# Refining an antibody Fv against the Streptococcus arginine repressor

Target, arginine repressor from Streptococcus: MEDALIMLKPVQNQVILKTLPGLTQSFGSILDSMQLVEITATVCGDDTCLIICKDNETAVKCFEHLCYYTPPFFFCNE

Starting Fv, with heavy (HC) and light (LC) chains each numbered sequentially: VH: QVQLVQSGAEVKKPGESVKVSCKASGYTGTGYKMHWVRQAPGQGLEWMGWIIIENGLTQYNEKFKGRVTITADKSTSTAYMELSSLRSEDTAVYYCARYTLTNSYWGQGTTVTVSS VL: DIQMTQSPSSLSASVGDRVTITCKASQNILIFLAWYQQKPGKAPKLLISSATNLQSGVPSRFSGSGSGTDFTLTISSLQPEDFATYFCQQLDRMPVTFGQGTKVEIK

The two are predicted to dock like this:
Amino acid sequence: MEDALIMLKPVQNQVILKTLPGLTQSFGSILDSMQLVEITATVCGDDTCLIICKDNETAVKCFEHLCYYTPPFFFCNE
Amino acid sequence: QVQLVQSGAEVKKPGESVKVSCKASGYTGTGYKMHWVRQAPGQGLEWMGWIIIENGLTQYNEKFKGRVTITADKSTSTAYMELSSLRSEDTAVYYCARYTLTNSYWGQGTTVTVSS
Amino acid sequence: DIQMTQSPSSLSASVGDRVTITCKASQNILIFLAWYQQKPGKAPKLLISSATNLQSGVPSRFSGSGSGTDFTLTISSLQPEDFATYFCQQLDRMPVTFGQGTKVEIK
């Protein structure tokens, strides 16, 4: 499923960002510049970032906010 | 395979509204942004906004934000674009489109003609 | 917003000619650029994704090149069915934006 390789998904108090290898650092910098109050911390690997929020409701808000900024081909899966 | 099928052509008068539908079939994932793009005769393409059919989240081009409403019916995998307070410059072909990393899918287009 | 500027706006060419169309982005969009062909009364047809990836069923005379801000669509030997309007689209970020188009006409 080609479309599932690049996505945002809220999971409990987290938002999972999956992207192309090597692009997570660029997204991490964008996240920092946005200074979203919803984000407590981020943990980024090569193709995946875990965006940690204080609770599940905050993670959903963060997910929705991020959907506006991701490229048009990203999946925004709830 | 993904197919996007739009409703038929519309003829409208200034001040009226139009609602165009876009039914997606062959859809195997969730969370897609379904985009609306229009093209006036002899003109370029102009992005209007998107909706995620599964949850109703939308974003609009600020140029149209006061006049365009994008909605969806999850049960039928159908997106709708409604443009209000029509003017002659809204005469265009309206497309729905879905983008992936490697591909794009476009509806056949819906011609909306606004004339007095 | 990212502006996409195509050059030329139109051109006249003969069958067999090499045609080059350029697209310049106002900001770095990496490789997230698509090329389309559009004939009157039809929806856009995707030719090239991700700057260089030729779509299935598109003749090999079409090719795309570039990254960052400068992109080129090339038709190596123009055929009668290639007379159409061509445009680029950036998909790096919202809002999605398009080049103004290049009309390729018979000479």

All structures and binding effects here are computed predictions, not measurements.

## The heavy-chain loops

Step 1 makes HC T100Y in CDR-H3, where the threonine packs against target D3. The substitution is predicted to weaken binding greatly relative to the starting design, our first baseline. No reliable pose emerges, possibly because the ring is too large for this spot.

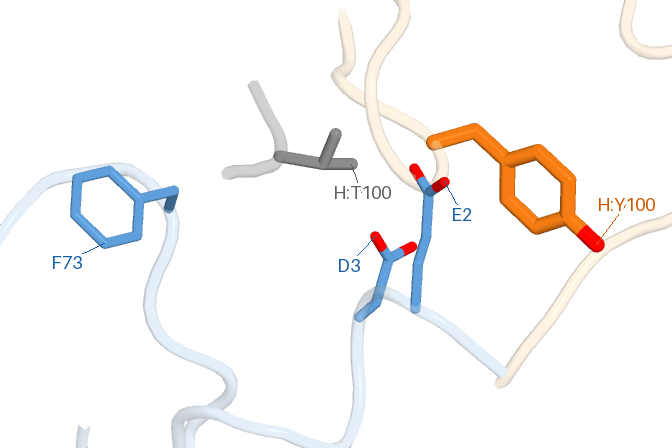
HC T100Y overlaid on the earlier pose near target E2, D3 and F73, with the old side chain gray, the new one orange and target residues blue. Only one of the repeated predictions is pictured each time, with dashes for its possible hydrogen bonds; the text counts only contacts that most of the models share.

Step 2 tries HC L57P in CDR-H2, where leucine rests on target E64, C67 and Y68. The substitution sharply reduces predicted affinity, and the pose is uncertain. Proline has less reach and restricts the backbone, either of which could matter.

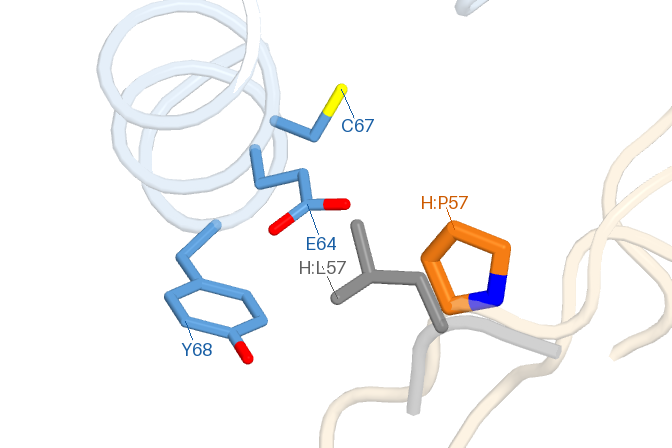
HC L57P overlaid on the earlier pose near target E64, C67 and Y68.

Step 3 is HC G31L in CDR-H1. The glycine forms a backbone-to-backbone hydrogen bond with C76, on a target strand. The predicted outcome is a large loss of binding, with no dependable pose. A side chain may hinder the close approach that this bond requires.

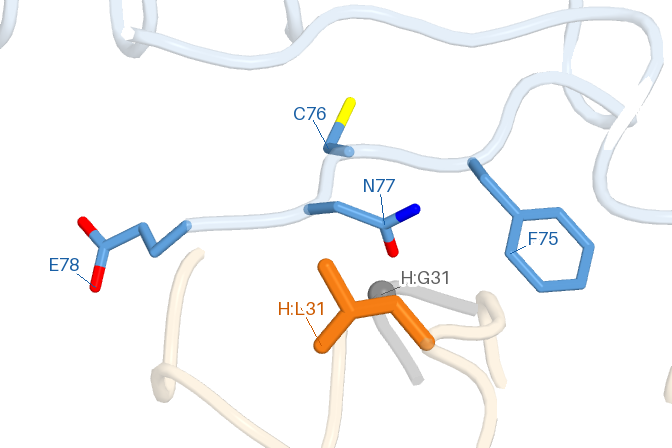
HC G31L overlaid on the earlier pose beside target F75 through E78.

## CDR-H3 and the light-chain surface

Step 4 combines HC T102N with LC D92M in CDR-L3. The old residues only graze target E2 and P71, respectively. Predicted affinity increases, and this variant becomes the baseline.

HC N102 hydrogen-bonds through its backbone to target D3, and LC M92 packs on I30, in a target helix. Other contacts shift, with HC R98 gaining target F75 and LC F32 gaining target F27. Replacing a charge with a nonpolar side chain plausibly suits I30, but neither substitution can be credited separately.

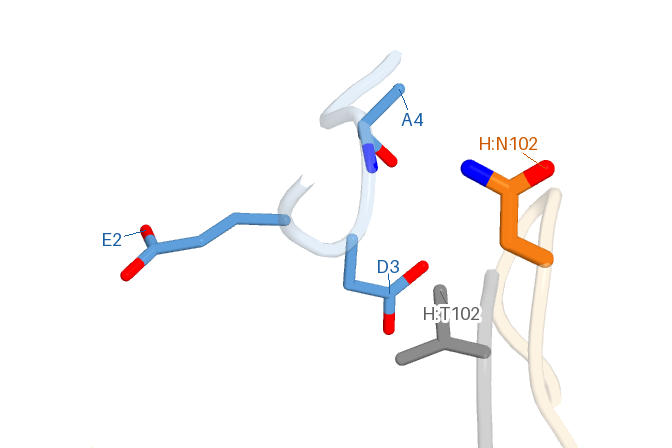
HC T102N with target E2, D3 and A4.

Step 5 pairs LC L91F and LC V96L in CDR-L3. Both original residues pack on target P72, and LC L91 also meets target F73. Together they weaken predicted binding severely, leaving no trustworthy pose. Enlarging both side chains may overfill the space around the proline.

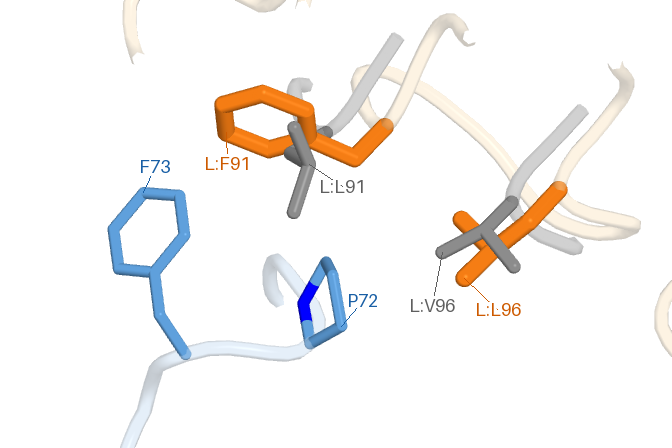
LC L91F and V96L overlaid on the earlier pose around target P72 and F73.

Step 6 joins HC T28V, at a position without lasting target contact, to LC F32I in CDR-L1, where phenylalanine packs on target F27 and F73. The pair reduces predicted affinity. HC V28 still makes no stable contact, while LC I32 keeps F73 but loses F27. An aromatic ring probably bridges the target's phenylalanines better, though that change is not isolated.

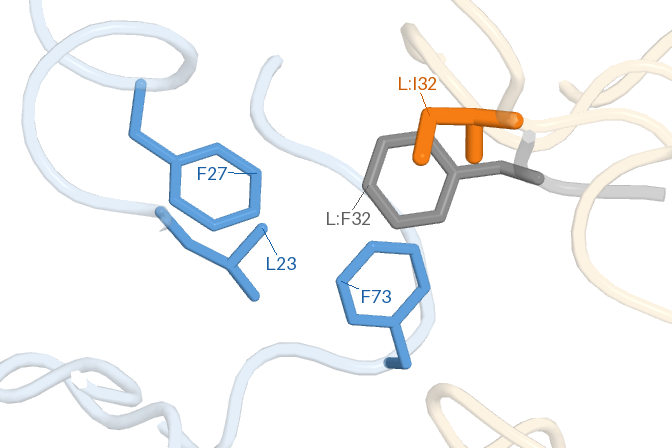
LC F32I with target L23, F27 and F73.

## Around the target's C-terminal helix and loop

Step 7 combines HC G31L with HC W50R in CDR-H2. The glycine bonds to the backbone of target C76, and the tryptophan packs on target Y68. The computed outcome is a large loss of binding. HC R50 hydrogen-bonds to the backbone of target C67 and Y68, but HC L31 has no persistent contact. Since G31L alone is damaging in step 3, the arginine's own effect is unclear.

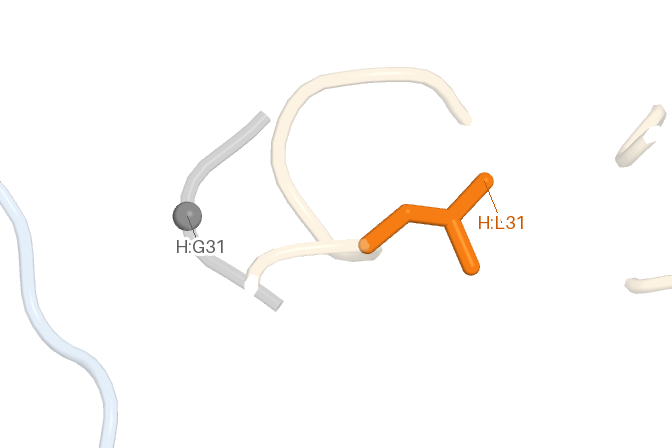
HC G31L with the old binder overlaid on the new pose and no target residue close enough to draw.

Step 8 makes HC L57N and LC V96I, whose original residues pack on target Y68 and P72, respectively. Predicted affinity decreases steeply, and the binding geometry is uncertain. Asparagine may suit the tyrosine ring poorly, or the extra carbon of isoleucine may crowd the proline.

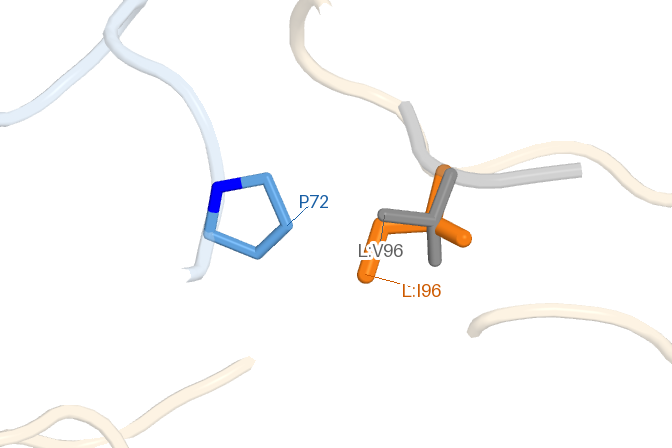
LC V96I beside target P72.

## CDR-H3 and CDR-H1 at the target's termini

Step 9 tries HC N103K in CDR-H3, where asparagine lies against target D3. This is predicted to leave binding essentially as is, and the baseline stays. The lysine only brushes D3, while LC R93 gains a hydrogen bond to target S33. Placing a positive charge near an aspartate does not ensure a salt bridge.

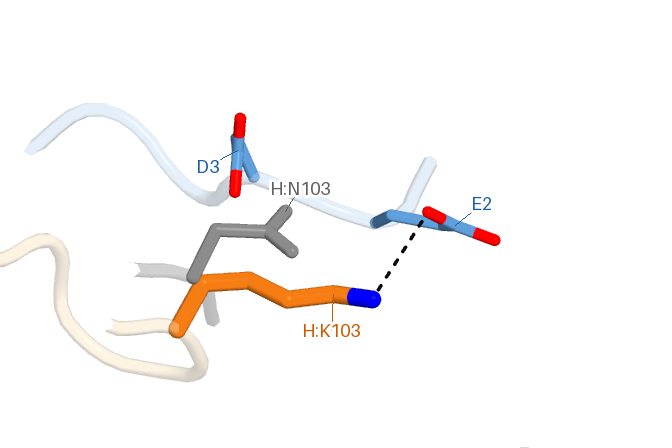
HC N103K with target E2 and D3.

Step 10 pairs HC K33G and HC R98N. The lysine hydrogen-bonds to the backbone of target C67, and the arginine packs on target F75. The substitutions greatly reduce predicted affinity, and no firm pose results. Both remove a long, positively charged side chain, so lost reach or lost charge could be responsible.

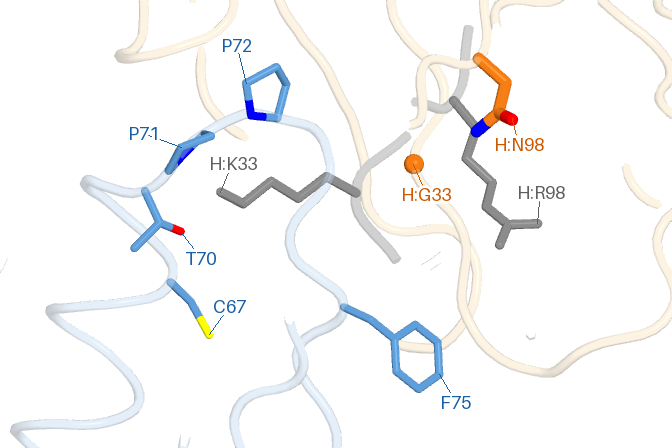
HC K33G and R98N with target C67, T70, P71, P72 and F75.

Step 11 makes HC T100A and HC Y105N. The threonine packs against and hydrogen-bonds to target D3, which the tyrosine only skims. The predicted outcome is a loss of binding. HC A100 just grazes target D3 and F73, HC N105 has no stable contact, and HC R98 leaves target F75. The missing hydroxyl at HC position 100 is a likely contributor, although both substitutions are in play.

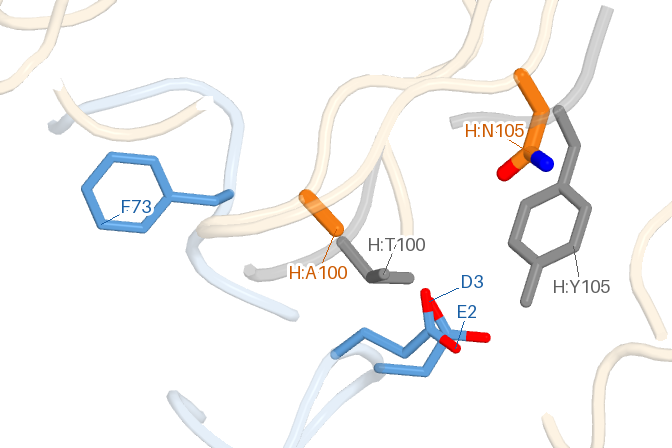
HC T100A and Y105N with target E2, D3 and F73.

Step 12 combines HC G31W and HC I52M. The glycine makes its backbone bond to target C76, and the isoleucine packs on target C67 and C76. Modelled affinity decreases. HC W31 lies along target C76, N77 and E78 without that bond, and HC M52 retains only C76. The new packing apparently fails to repay what is lost. The drop is milder than with G31L, so bulk alone does not explain this position.

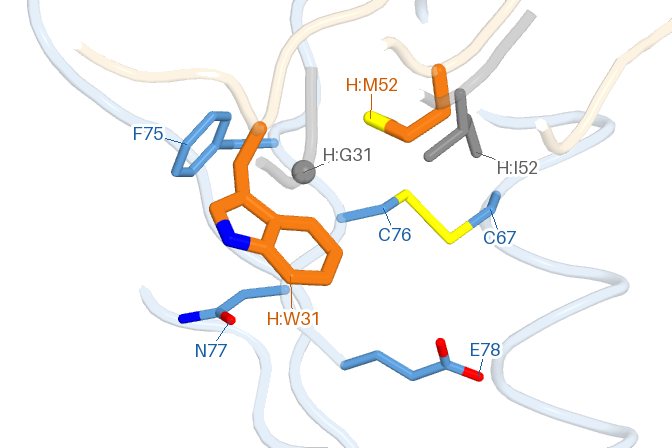
HC G31W and I52M with target C67 and F75 through E78.

Step 13 puts HC G31L together with LC F32A, replacing the glycine bonded to target C76 and the ring that spans target F27 and F73. The combination is expected to weaken binding drastically, and yields no credible pose. Alanine probably cannot span those rings, but G31L could account for the result by itself.

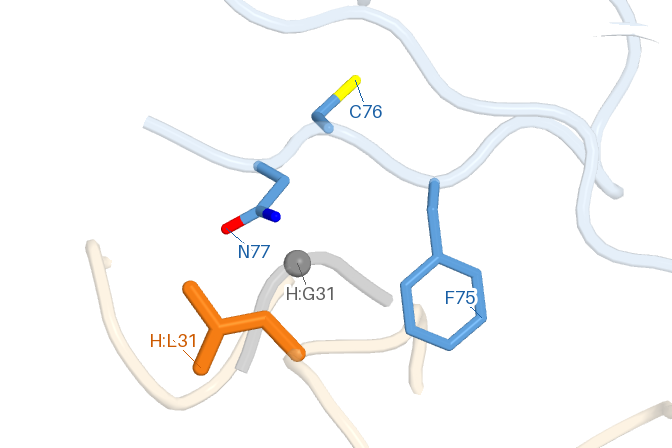
HC G31L overlaid on the earlier pose beside target F75, C76 and N77.

Step 14 is HC Y32W in CDR-H1, where tyrosine packs on target F75. The substitution enhances predicted affinity and joins the baseline.

Tryptophan keeps the F75 contact, and the backbone of neighboring HC G31 gains a hydrogen bond to target N77. HC H35 and W50 pick up target P72 and C67, respectively, although HC N55 loses its bond to target E78 and HC R98 leaves F75. The broader ring may seat the loop better against the target strand. Here the gain belongs to a single substitution.

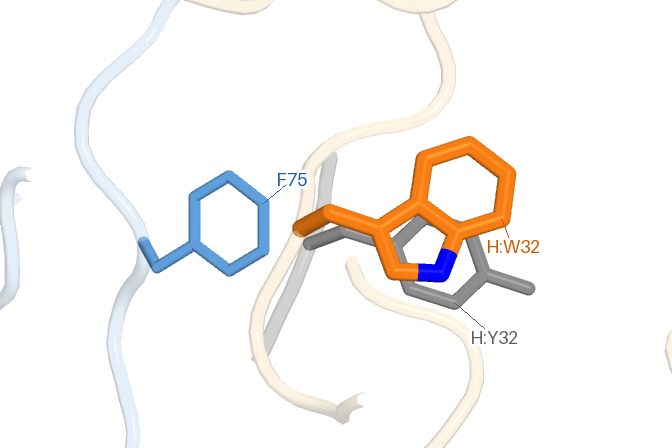
HC Y32W against target F75.

Step 15 pairs HC T58P with HC N102S. The threonine lightly touches target Y68, and the asparagine hydrogen-bonds to the backbone of target E2 in this baseline. The computed outcome is a loss of binding. HC P58 remains marginal, HC S102 only brushes target D3, and HC N55 and L57 lose packing on target E78 and C67. Serine may be too short, or proline may disturb CDR-H2.

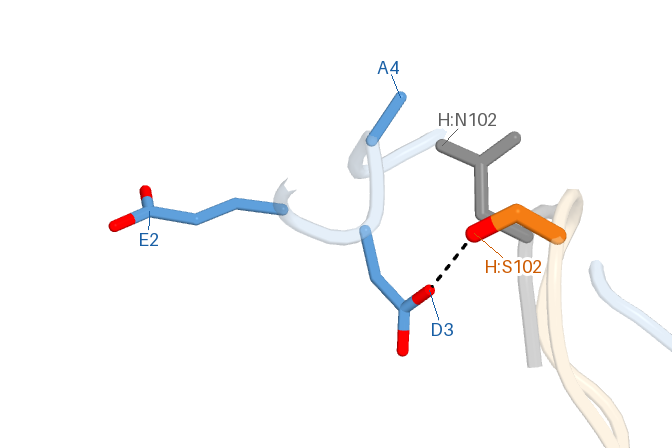
HC N102S with target E2, D3 and A4.

Step 16 combines HC T100S and LC M94V. The threonine hydrogen-bonds to target D3 and packs on it and target F75, while the methionine packs on target Y69 and P72. Predicted affinity increases, and both substitutions are carried forward.

HC S100 keeps the D3 bond and LC V94 keeps P72, each shedding its other packing. The backbone of HC T30 now bonds to target N77 and HC R98 returns to F75, while some packing on target C67 and P72 disappears. Smaller side chains may let the loops settle better, but their separate contributions are unknown.

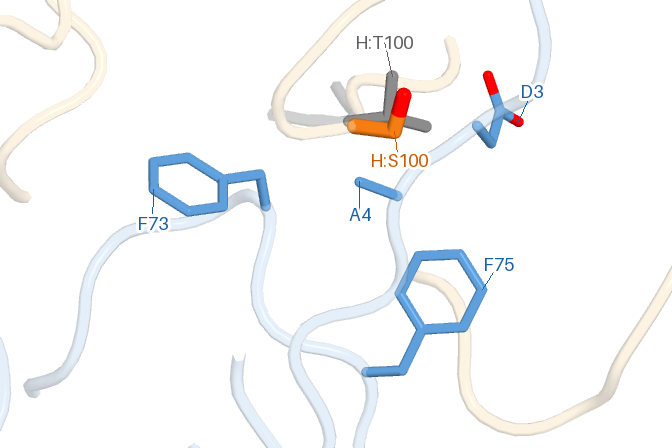
HC T100S with target D3, A4, F73 and F75.

## The assembled interface

The best design comes from step 16 and carries HC Y32W, T100S and T102N with LC D92M and M94V. It has a confidently modelled interface and is predicted to bind far better than the starting Fv.

Final sequence: VH: QVQLVQSGAEVKKPGESVKVSCKASGYTGTGWKMHWVRQAPGQGLEWMGWIIIENGLTQYNEKFKGRVTITADKSTSTAYMELSSLRSEDTAVYYCARYSLNNSYWGQGTTVTVSS VL: DIQMTQSPSSLSASVGDRVTITCKASQNILIFLAWYQQKPGKAPKLLISSATNLQSGVPSRFSGSGSGTDFTLTISSLQPEDFATYFCQQLMRVPVTFGQGTKVEIK

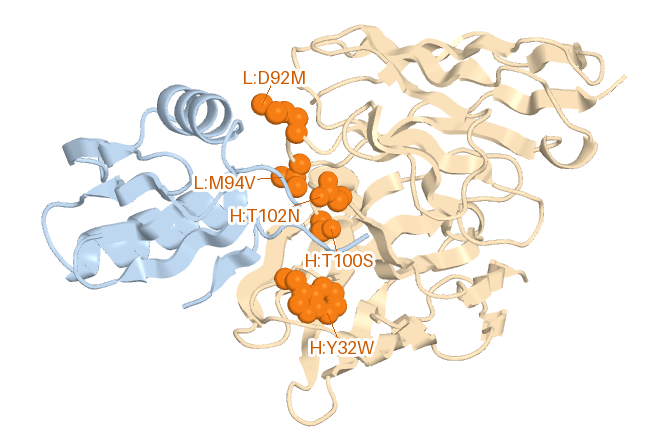
The final complex, with the target pale blue, the binder pale orange and side chains that differ from the start as orange spheres.

Along the target's F75–N77 strand, the predictions favor glycine at HC 31 for backbone hydrogen bonding and tryptophan at HC 32 against F75. At target D3, they favor a small hydroxyl side chain at HC 100, with HC R98 supplying a salt bridge and asparagine nearby at HC 102. Target C67 and Y68 are served by the long hydrogen-bond donor HC K33 and the aromatic HC W50.

On the light chain, the favored surface is nonpolar: moderate-sized LC L91, V94 and V96 around target P72, aromatic LC F32 across target F27 and F73, and LC M92 on target I30.

The predictions argue most directly against leucine at HC 31, tyrosine at HC 100 and proline at HC 57. Paired substitutions also caution against enlarging LC 91 or 96, shortening HC 33 or 98, and removing the ring at LC 32.